# Antibody replacements against a Rhizobiaceae phosphatase-like protein

A helical glutamine, surrounded by light-chain side chains, marked the modelled antibody site on this target, a beta-lactamase hydrolase-like protein phosphatase-like domain-containing protein from Rhizobiaceae. All structures and effects on binding described here were computed, not measured.

Target: MSIRSIDPSFHVTGQIKPQELQAIAELGFKAVVCMRPDKEGFFQPAFDEIANSAREVGLDAHYLPVVPGSISFDQARELKAIISRQSGPILAYCASGQRCAAAYDLAKRVP

Starting antibody Fv: VH: QVQLVQSGAEVKKPGASVKVSCKAFGYTFVKYNIHWVRQAPGQGLEWVGWIKPRDGETNYAQKFQGRVTMTRDTSISTAYMELSRLRSDDTAVYYCARLDDNDTSLDIWGQGTMVTVSS VL: DIQMTQSPSSVSASVGDRVTIACRASESVVYALNWYQQRPGKAPQLLIYAADDLQSGVPSRFSGSGSGTDFTLTINSLQPEDFATYYCQQNLFHPYTFGGGTKLEIK

Co-folded model of the target and the binder:
């Protein structure tokens, strides 16, 4: 898994697997945010599988799906709220991390 | 070998329709989205839209909405693009291209299909 | 729609030269920026994705940089096979859009 740091509190990556949640927790992340709608990719784990694995290792998991090419103010506002509740860095993922980075950029501009 | 092979060149009259095929080889067809991109003679590249072969979901550029239909036949690993009510400015090479499994880039392109619209 | 503006529209250079091509997006595309090479009469081929990641099989003389709105493709030590047209493309917002192209010609 290839993680791109947007800033100290927010990092992005492509699709993660349930098996990777232990390593994510060991890197010091406090939450994962799934921004990829279920059933978008052929081999994509369902969010529930990721959330179950996150719970087993003490990570919060949030589902905030964003369809490719379409990011809303409501989604950006929800992302901002998720970030504000965490005590440490967040790892967000979609297919490549690009939607996550764009949503975060928009979240910085909403009230 | 991973490749996309397109149907041959077409000459059409204004008002007609054209259907271009794009057959996939060497990879799991339903795993990757297929995009269509066109290039008028001497011009740059223009995105037409995409199809998700798994379920047939499509997304079209607004410019083509109402005139383009993208379909696929998963049993023969083939995508199709049909463009109706052709005009002379639809003359272009039409490419199919595969979006990579990270949804970031068009990593495999077909050879292109020249569609000429003339009276 | 996100407009992608490339400059220059054409450039003449010699084998061995270093060339840079600029691409500007009308709005931030973060790092969702790809570069394609198109040789005359051929389909485009992917060179660089995610602004700076080299596609497998692409020579290391190609590199990409930038984020947000401003991006650069650099070709170090031009080879005869590099004389082609280069396109940037954003893939963050629909419709996906391409730059107008930069034609690299032999001097």

HC and LC denote the antibody's heavy and light chains, each numbered sequentially, and residues with neither label belong to the target. Initially, the LC covered that glutamine, Gln98, along with Ala101 and Ala102, while the HC met a loop bearing Phe42 and Phe43. Each round began from the running best and was compared with it.

## Round 1: LC Ser28→Met and LC Leu92→His

LC Ser28 in CDR-L1 grazed Asp105, while LC Leu92 in CDR-L3 rested against Gln98 and Ala102. Replacing them with methionine and histidine was predicted to diminish binding sharply, and both were dropped. No reliable pose emerged. Polar histidine may have suited the helix less than leucine, but neither replacement was tested alone.

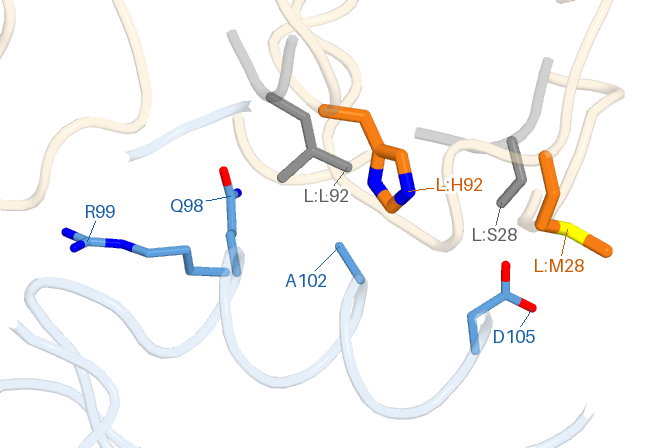
LC Ser28→Met and LC Leu92→His near Gln98, Ala102 and Asp105, with old side chains gray, new ones orange and target residues blue. These views use one predicted model apiece and draw its polar contacts as dashes; the text goes by what most predictions agree on, which may be fewer bonds.

## Round 2: HC Asn102→Asp

HC Asn102 in CDR-H3 lightly touched Ala95 and Ser96. The aspartate variant was a poorer predicted binder and was set aside. Its placement was uncertain, though adding a negative charge between HC Asp101 and HC Asp103 may have unsettled the loop.

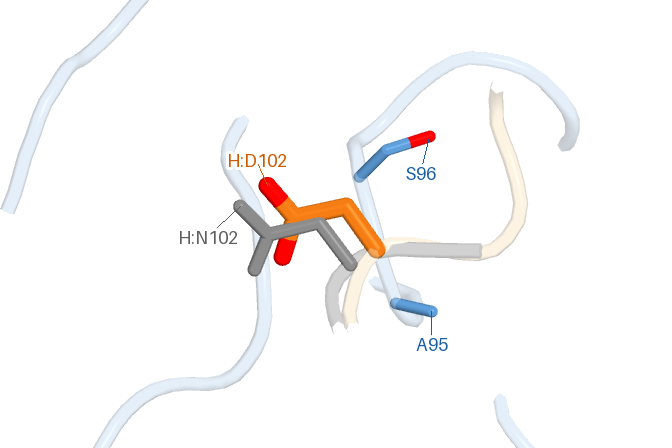
HC Asn102→Asp beside Ala95 and Ser96.

## Round 3: HC Asp101→Lys

HC Asp101, also in CDR-H3, had no consistent target contact. Reversing its charge left predicted binding about the same, so the starting design remained the running best. The lysine lay against Phe43 while HC Val30 lost Phe42, perhaps an even trade.

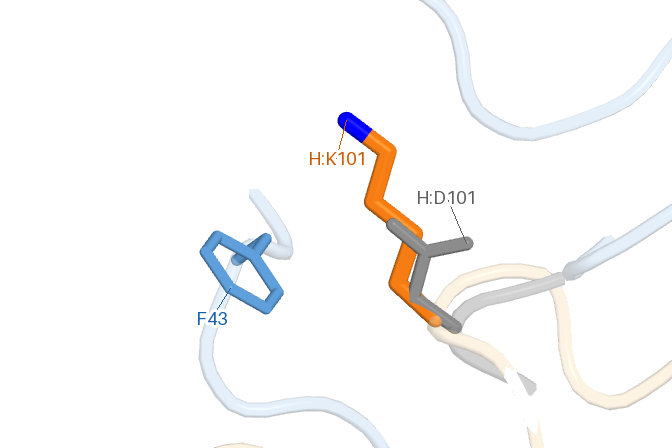
HC Asp101→Lys with Phe43.

## Round 4: LC Tyr31→Ile

LC Tyr31 in CDR-L1 nestled among Arg4, Val12, Gln98 and Ala101. With isoleucine, the modelled interaction became much weaker, and tyrosine stayed. The variant could not be placed reliably. A shorter, branched side chain probably could not span strand and helix residues as the ring had.

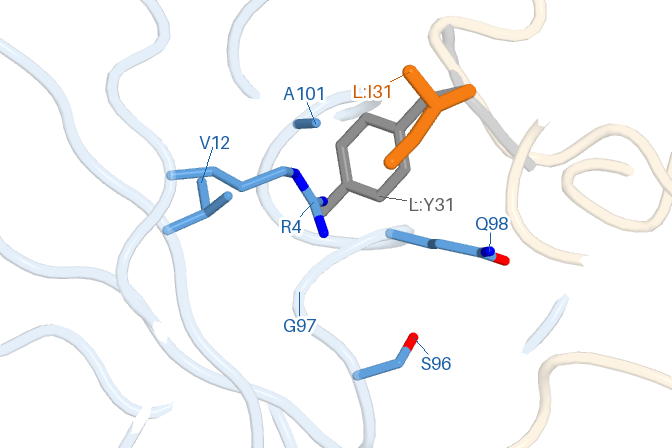
LC Tyr31→Ile among Arg4, Val12, Gln98 and Ala101.

## Round 5: LC Phe93→Tyr

LC Phe93 in CDR-L3 only brushed Gly69. Tyrosine was predicted to boost binding greatly, and this variant became the running best. The new side chain settled against Ile71, LC Val30 gained contact with Asp105, and LC His94 formed a main-chain hydrogen bond with Gly69. The benefit may have come from the loop seating better as a whole, since no hydrogen bond from the added hydroxyl to the target appeared.

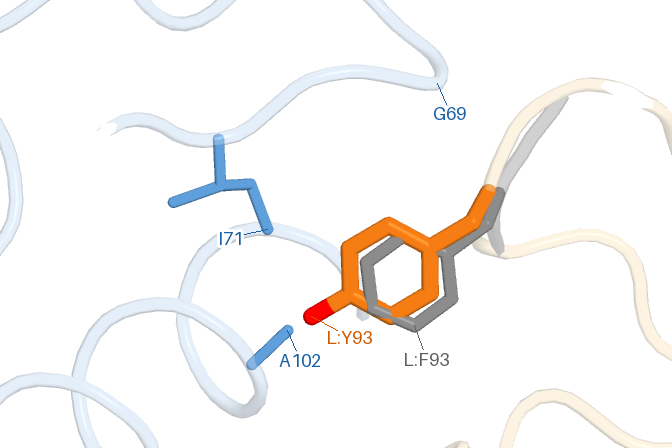
LC Phe93→Tyr near Gly69, Ile71 and Ala102.

## Round 6: HC Val30→Ile

HC Val30 in CDR-H1 leaned on Phe42. Isoleucine left the modelled interaction essentially unchanged and was not kept. It met the same ring, suggesting that valine already supplied the useful nonpolar surface.

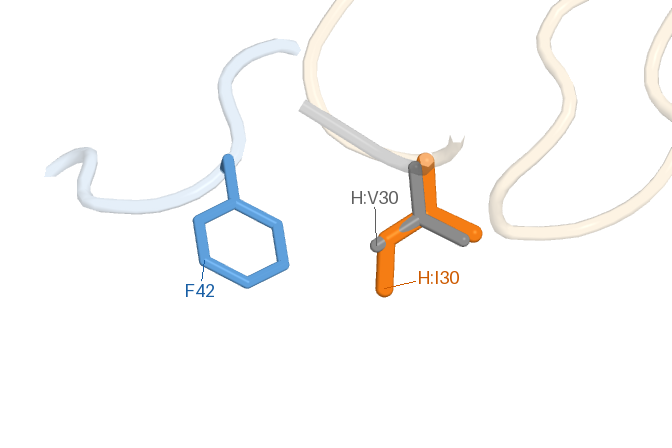
HC Val30→Ile beside Phe42.

## Round 7: HC Lys52→Arg

HC Lys52 in CDR-H2 made glancing contact with Lys39 and Glu40. Arginine gave a better predicted binder and was carried forward. It only skimmed Glu40, so the contacts did not explain the gain, although its broader charged group may have suited that acidic neighbour.

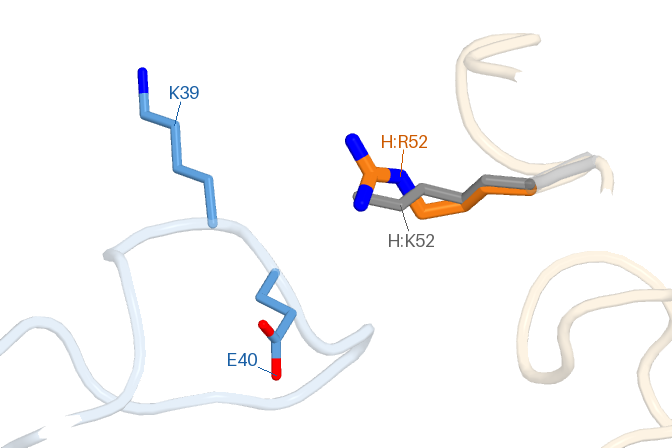
HC Lys52→Arg near Lys39 and Glu40.

## Round 8: HC Lys31→Ile and HC Asp101→Glu

In the running best, HC Lys31 in CDR-H1 lay against Phe42, and HC Asp101 still lacked a steady partner. With isoleucine and glutamate in their places, the modelled interaction grew stronger, and both were kept. The isoleucine met Phe42 and Phe43, the glutamate made no lasting contact, and LC Leu92 lost a contact with Ile71. Nonpolar packing against both rings was a plausible cause, but neither replacement was isolated.

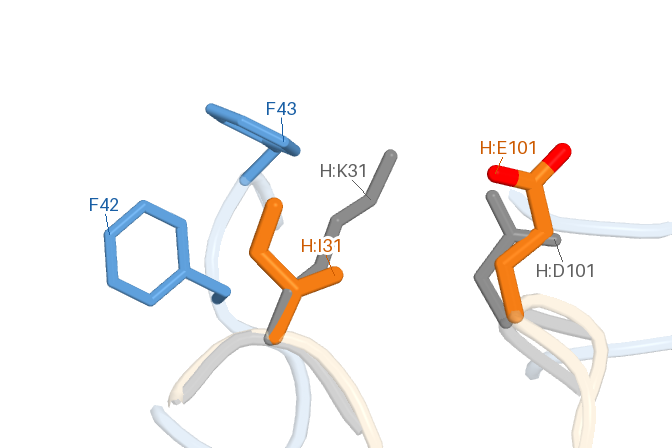
HC Lys31→Ile and HC Asp101→Glu with Phe42 and Phe43.

## Round 9: HC Asn102→Tyr and LC Tyr31→Ser

HC Asn102 still grazed Ala95 and Ser96, while LC Tyr31 now pressed against Arg4, Gln98 and Ala101 and hydrogen-bonded to the Gly97 backbone. Introducing tyrosine and serine, respectively, gave a far poorer predicted binder, which was discarded.

HC Tyr102 kept the same faint contacts, but LC Ser31 scarcely reached Gln98, and LC Ala32 lost it. A new salt bridge from HC Asp103 to Arg99 and renewed contact between LC Leu92 and Ile71 did not compensate. Losing the LC ring was the likelier cause, though the pairing left that unproven.

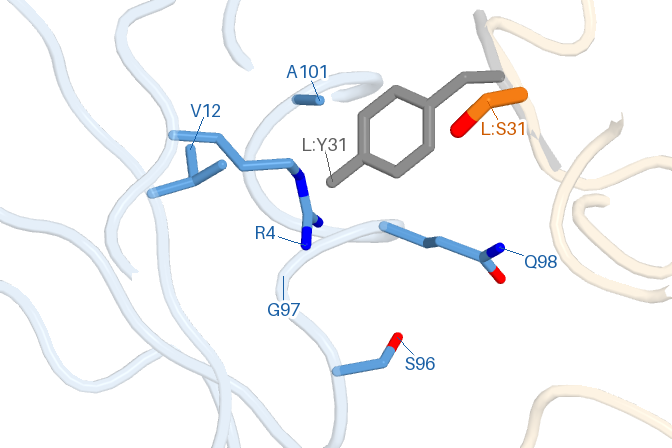
LC Tyr31→Ser near Arg4, Gly97, Gln98 and Ala101.

## Round 10: LC Ala32→Leu

LC Ala32 in CDR-L1 held its methyl group against Gln98. Leucine was predicted to diminish binding severely and was not retained. It still touched Gln98, which gained packing from HC Thr104 and a hydrogen bond from LC Asn91, while HC Asp103 formed a salt bridge with Arg99. However, LC Tyr31 lost its hydrogen bond to Gly97, suggesting that the extra bulk had displaced an important neighbour.

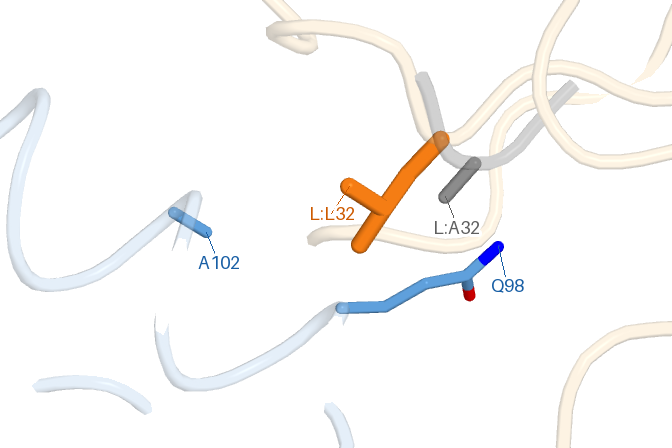
LC Ala32→Leu beside Gln98 and Ala102.

## Round 11: LC Tyr31→His

Histidine replaced LC Tyr31, the partner of Arg4, Gly97, Gln98 and Ala101. The modelled interaction weakened greatly, so tyrosine stayed. Only faint contacts with Arg4 and Gln98 survived. An aromatic ring alone was apparently insufficient without tyrosine's reach and hydrogen bonding.

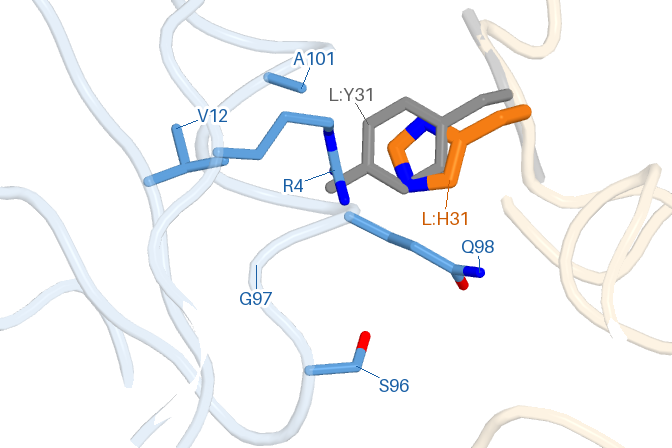
LC Tyr31→His among Arg4, Gly97, Gln98 and Ala101.

## Round 12: LC Ala32→Glu

LC Ala32, tucked against Gln98, was next changed to glutamate. This much poorer predicted binder was dropped. It had no dependable pose, but together with the leucine result it suggested limited room, with burial of a charge possibly adding to the cost.

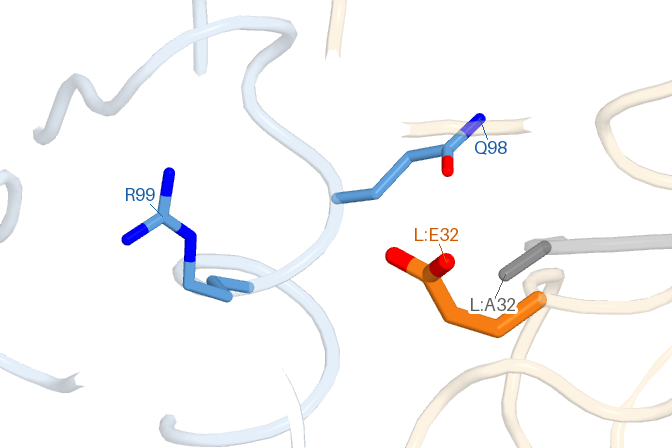
LC Ala32→Glu near Gln98 and Arg99.

## Round 13: HC Ile31→Trp

HC Ile31 sat against Phe42 and Phe43. Tryptophan was predicted to diminish binding, and isoleucine remained. The indole touched both rings, and LC Leu92 regained Ile71, so no lost contact explained the decline. The larger side chain may have fitted less comfortably.

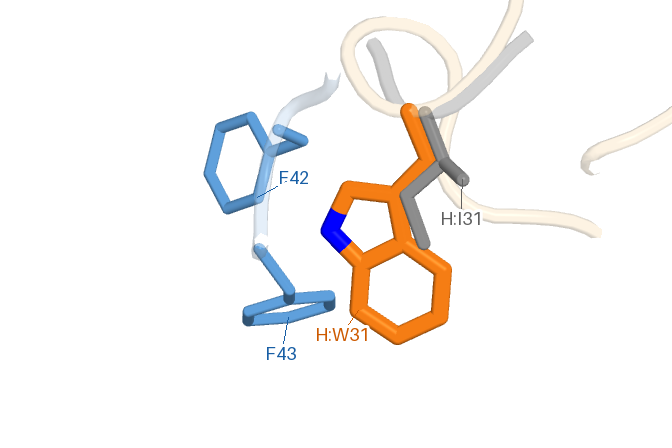
HC Ile31→Trp beside Phe42 and Phe43.

## Round 14: LC His94→Tyr

LC His94 in CDR-L3 lay against Gly69, their backbones joined by a hydrogen bond. The modelled interaction became weaker with tyrosine, which was not kept. Its ring touched Pro68 and Gly69, but the hydrogen bond was gone, suggesting that backbone alignment mattered more than added surface.

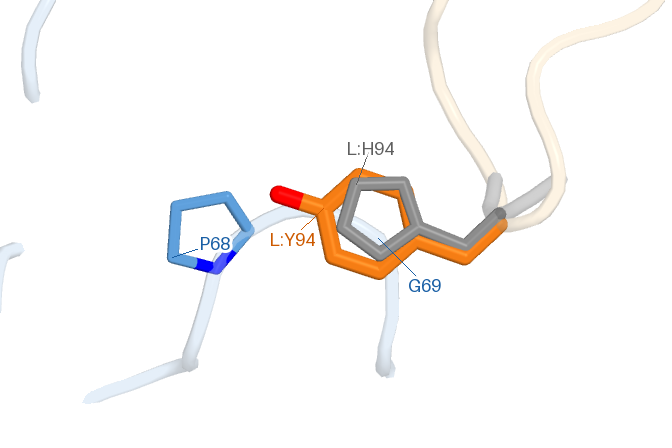
LC His94→Tyr with Pro68 and Gly69.

## Round 15: LC Tyr93→Phe

LC Tyr93, resting on Ile71, was returned to phenylalanine. Predicted binding held about level, and the running best kept tyrosine. Phenylalanine now reached Ile71 too, as it had not in the starting design. Ring placement therefore seemed more important than the hydroxyl, and the large effect in round 5 apparently depended on the surrounding sequence.

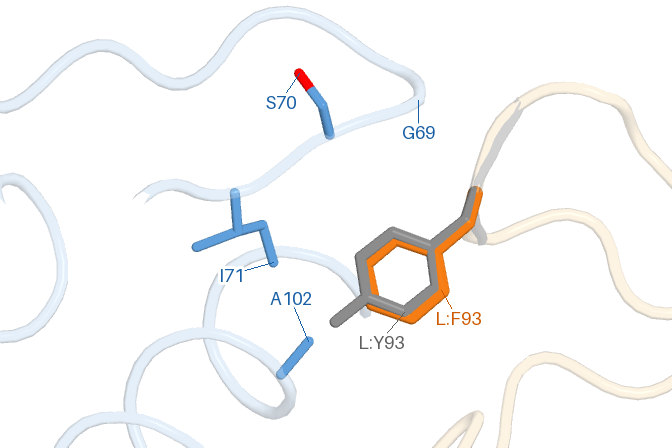
LC Tyr93→Phe near Gly69, Ser70, Ile71 and Ala102.

## Round 16: LC Val30→Asn

LC Val30 in CDR-L1 covered Ala101, Ala102 and Asp105. Asparagine made a poorer predicted binder and was set aside. It retained Ala101 and hydrogen-bonded to Asp105, while LC Asn91 gained a hydrogen bond to Gln98. These polar contacts probably did not repay the loss of nonpolar packing at Ala102.

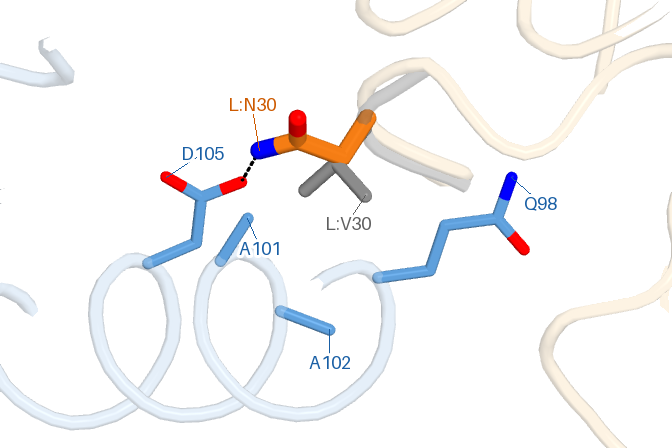
LC Val30→Asn alongside Gln98, Ala101, Ala102 and Asp105.

## Round 17: LC Tyr93→Val

Valine replaced the ring that LC Tyr93 had laid against Ile71. The modelled interaction became far weaker, leaving the running best unchanged. Valine missed Ile71 and merely brushed Gly69, while LC Val30 lost Asp105. It was probably too short to fill the space either aromatic residue could occupy.

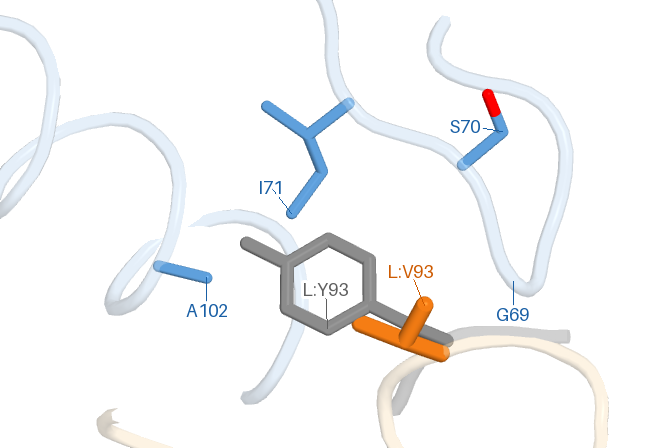
LC Tyr93→Val near Gly69, Ile71 and Ala102.

## Round 18: HC Asn102→Asp and LC His94→Tyr

HC Asn102 skimmed Ala95 and Ser96, and LC His94 held Gly69 through packing and a backbone hydrogen bond. Combining the aspartate and tyrosine replacements was predicted to diminish binding, as each had separately, and neither was kept. The aspartate retained the faint contacts, the tyrosine touched Gly69 without the hydrogen bond, and LC Leu92 gained Gln98. Both the added charge and the lost bond may have contributed.

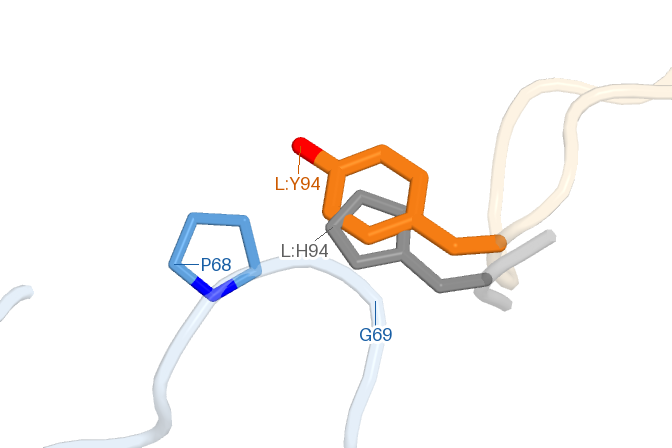
LC His94→Tyr beside Pro68 and Gly69.

## The resulting design

The overall best was the round 8 variant, a far better predicted binder than the start, with a confidently modelled interface. It carried LC Phe93→Tyr, HC Lys52→Arg, HC Lys31→Ile and HC Asp101→Glu.

Final sequence: VH: QVQLVQSGAEVKKPGASVKVSCKAFGYTFVIYNIHWVRQAPGQGLEWVGWIRPRDGETNYAQKFQGRVTMTRDTSISTAYMELSRLRSDDTAVYYCARLDENDTSLDIWGQGTMVTVSS VL: DIQMTQSPSSVSASVGDRVTIACRASESVVYALNWYQQRPGKAPQLLIYAADDLQSGVPSRFSGSGSGTDFTLTINSLQPEDFATYYCQQNLYHPYTFGGGTKLEIK

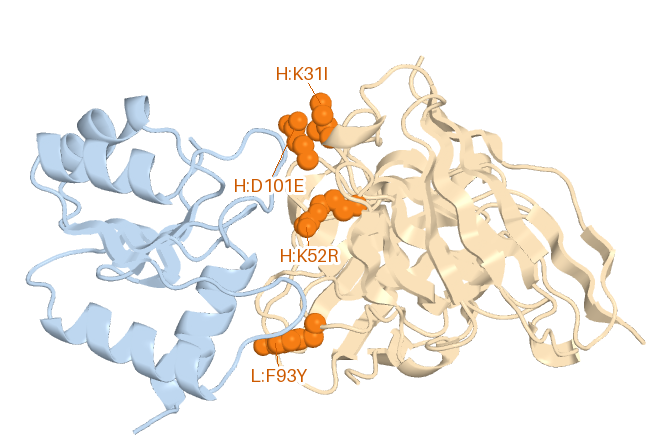
The whole final complex, with the target pale blue, the antibody pale orange and side chains differing from the start as orange spheres.

## What the target wanted from a binder

Around Gln98, the predictions favored tyrosine at LC 31, reaching Arg4 and the Gly97 backbone, beside a small alanine at LC 32. Nonpolar LC Val30 and LC Leu92 covered the helix's alanines. The neighbouring target loop was best served by an aromatic ring at LC 93 against Ile71 and by LC His94 with its backbone bond to Gly69.

On the HC side, the predictions favored moderate aliphatic side chains against the phenylalanine loop: valine or isoleucine at HC 30, and isoleucine at HC 31, introduced together with HC Glu101. Arginine was preferred to lysine at HC 52, near Glu40.

The predictions argued against shrinking LC Tyr31, removing the ring at LC 93, enlarging LC Ala32 or HC Ile31, making LC Val30 polar, or placing aspartate at HC 102. Extra contacts did not improve predicted binding when they came at the expense of the hydrogen bonds to Gly69 or Gly97.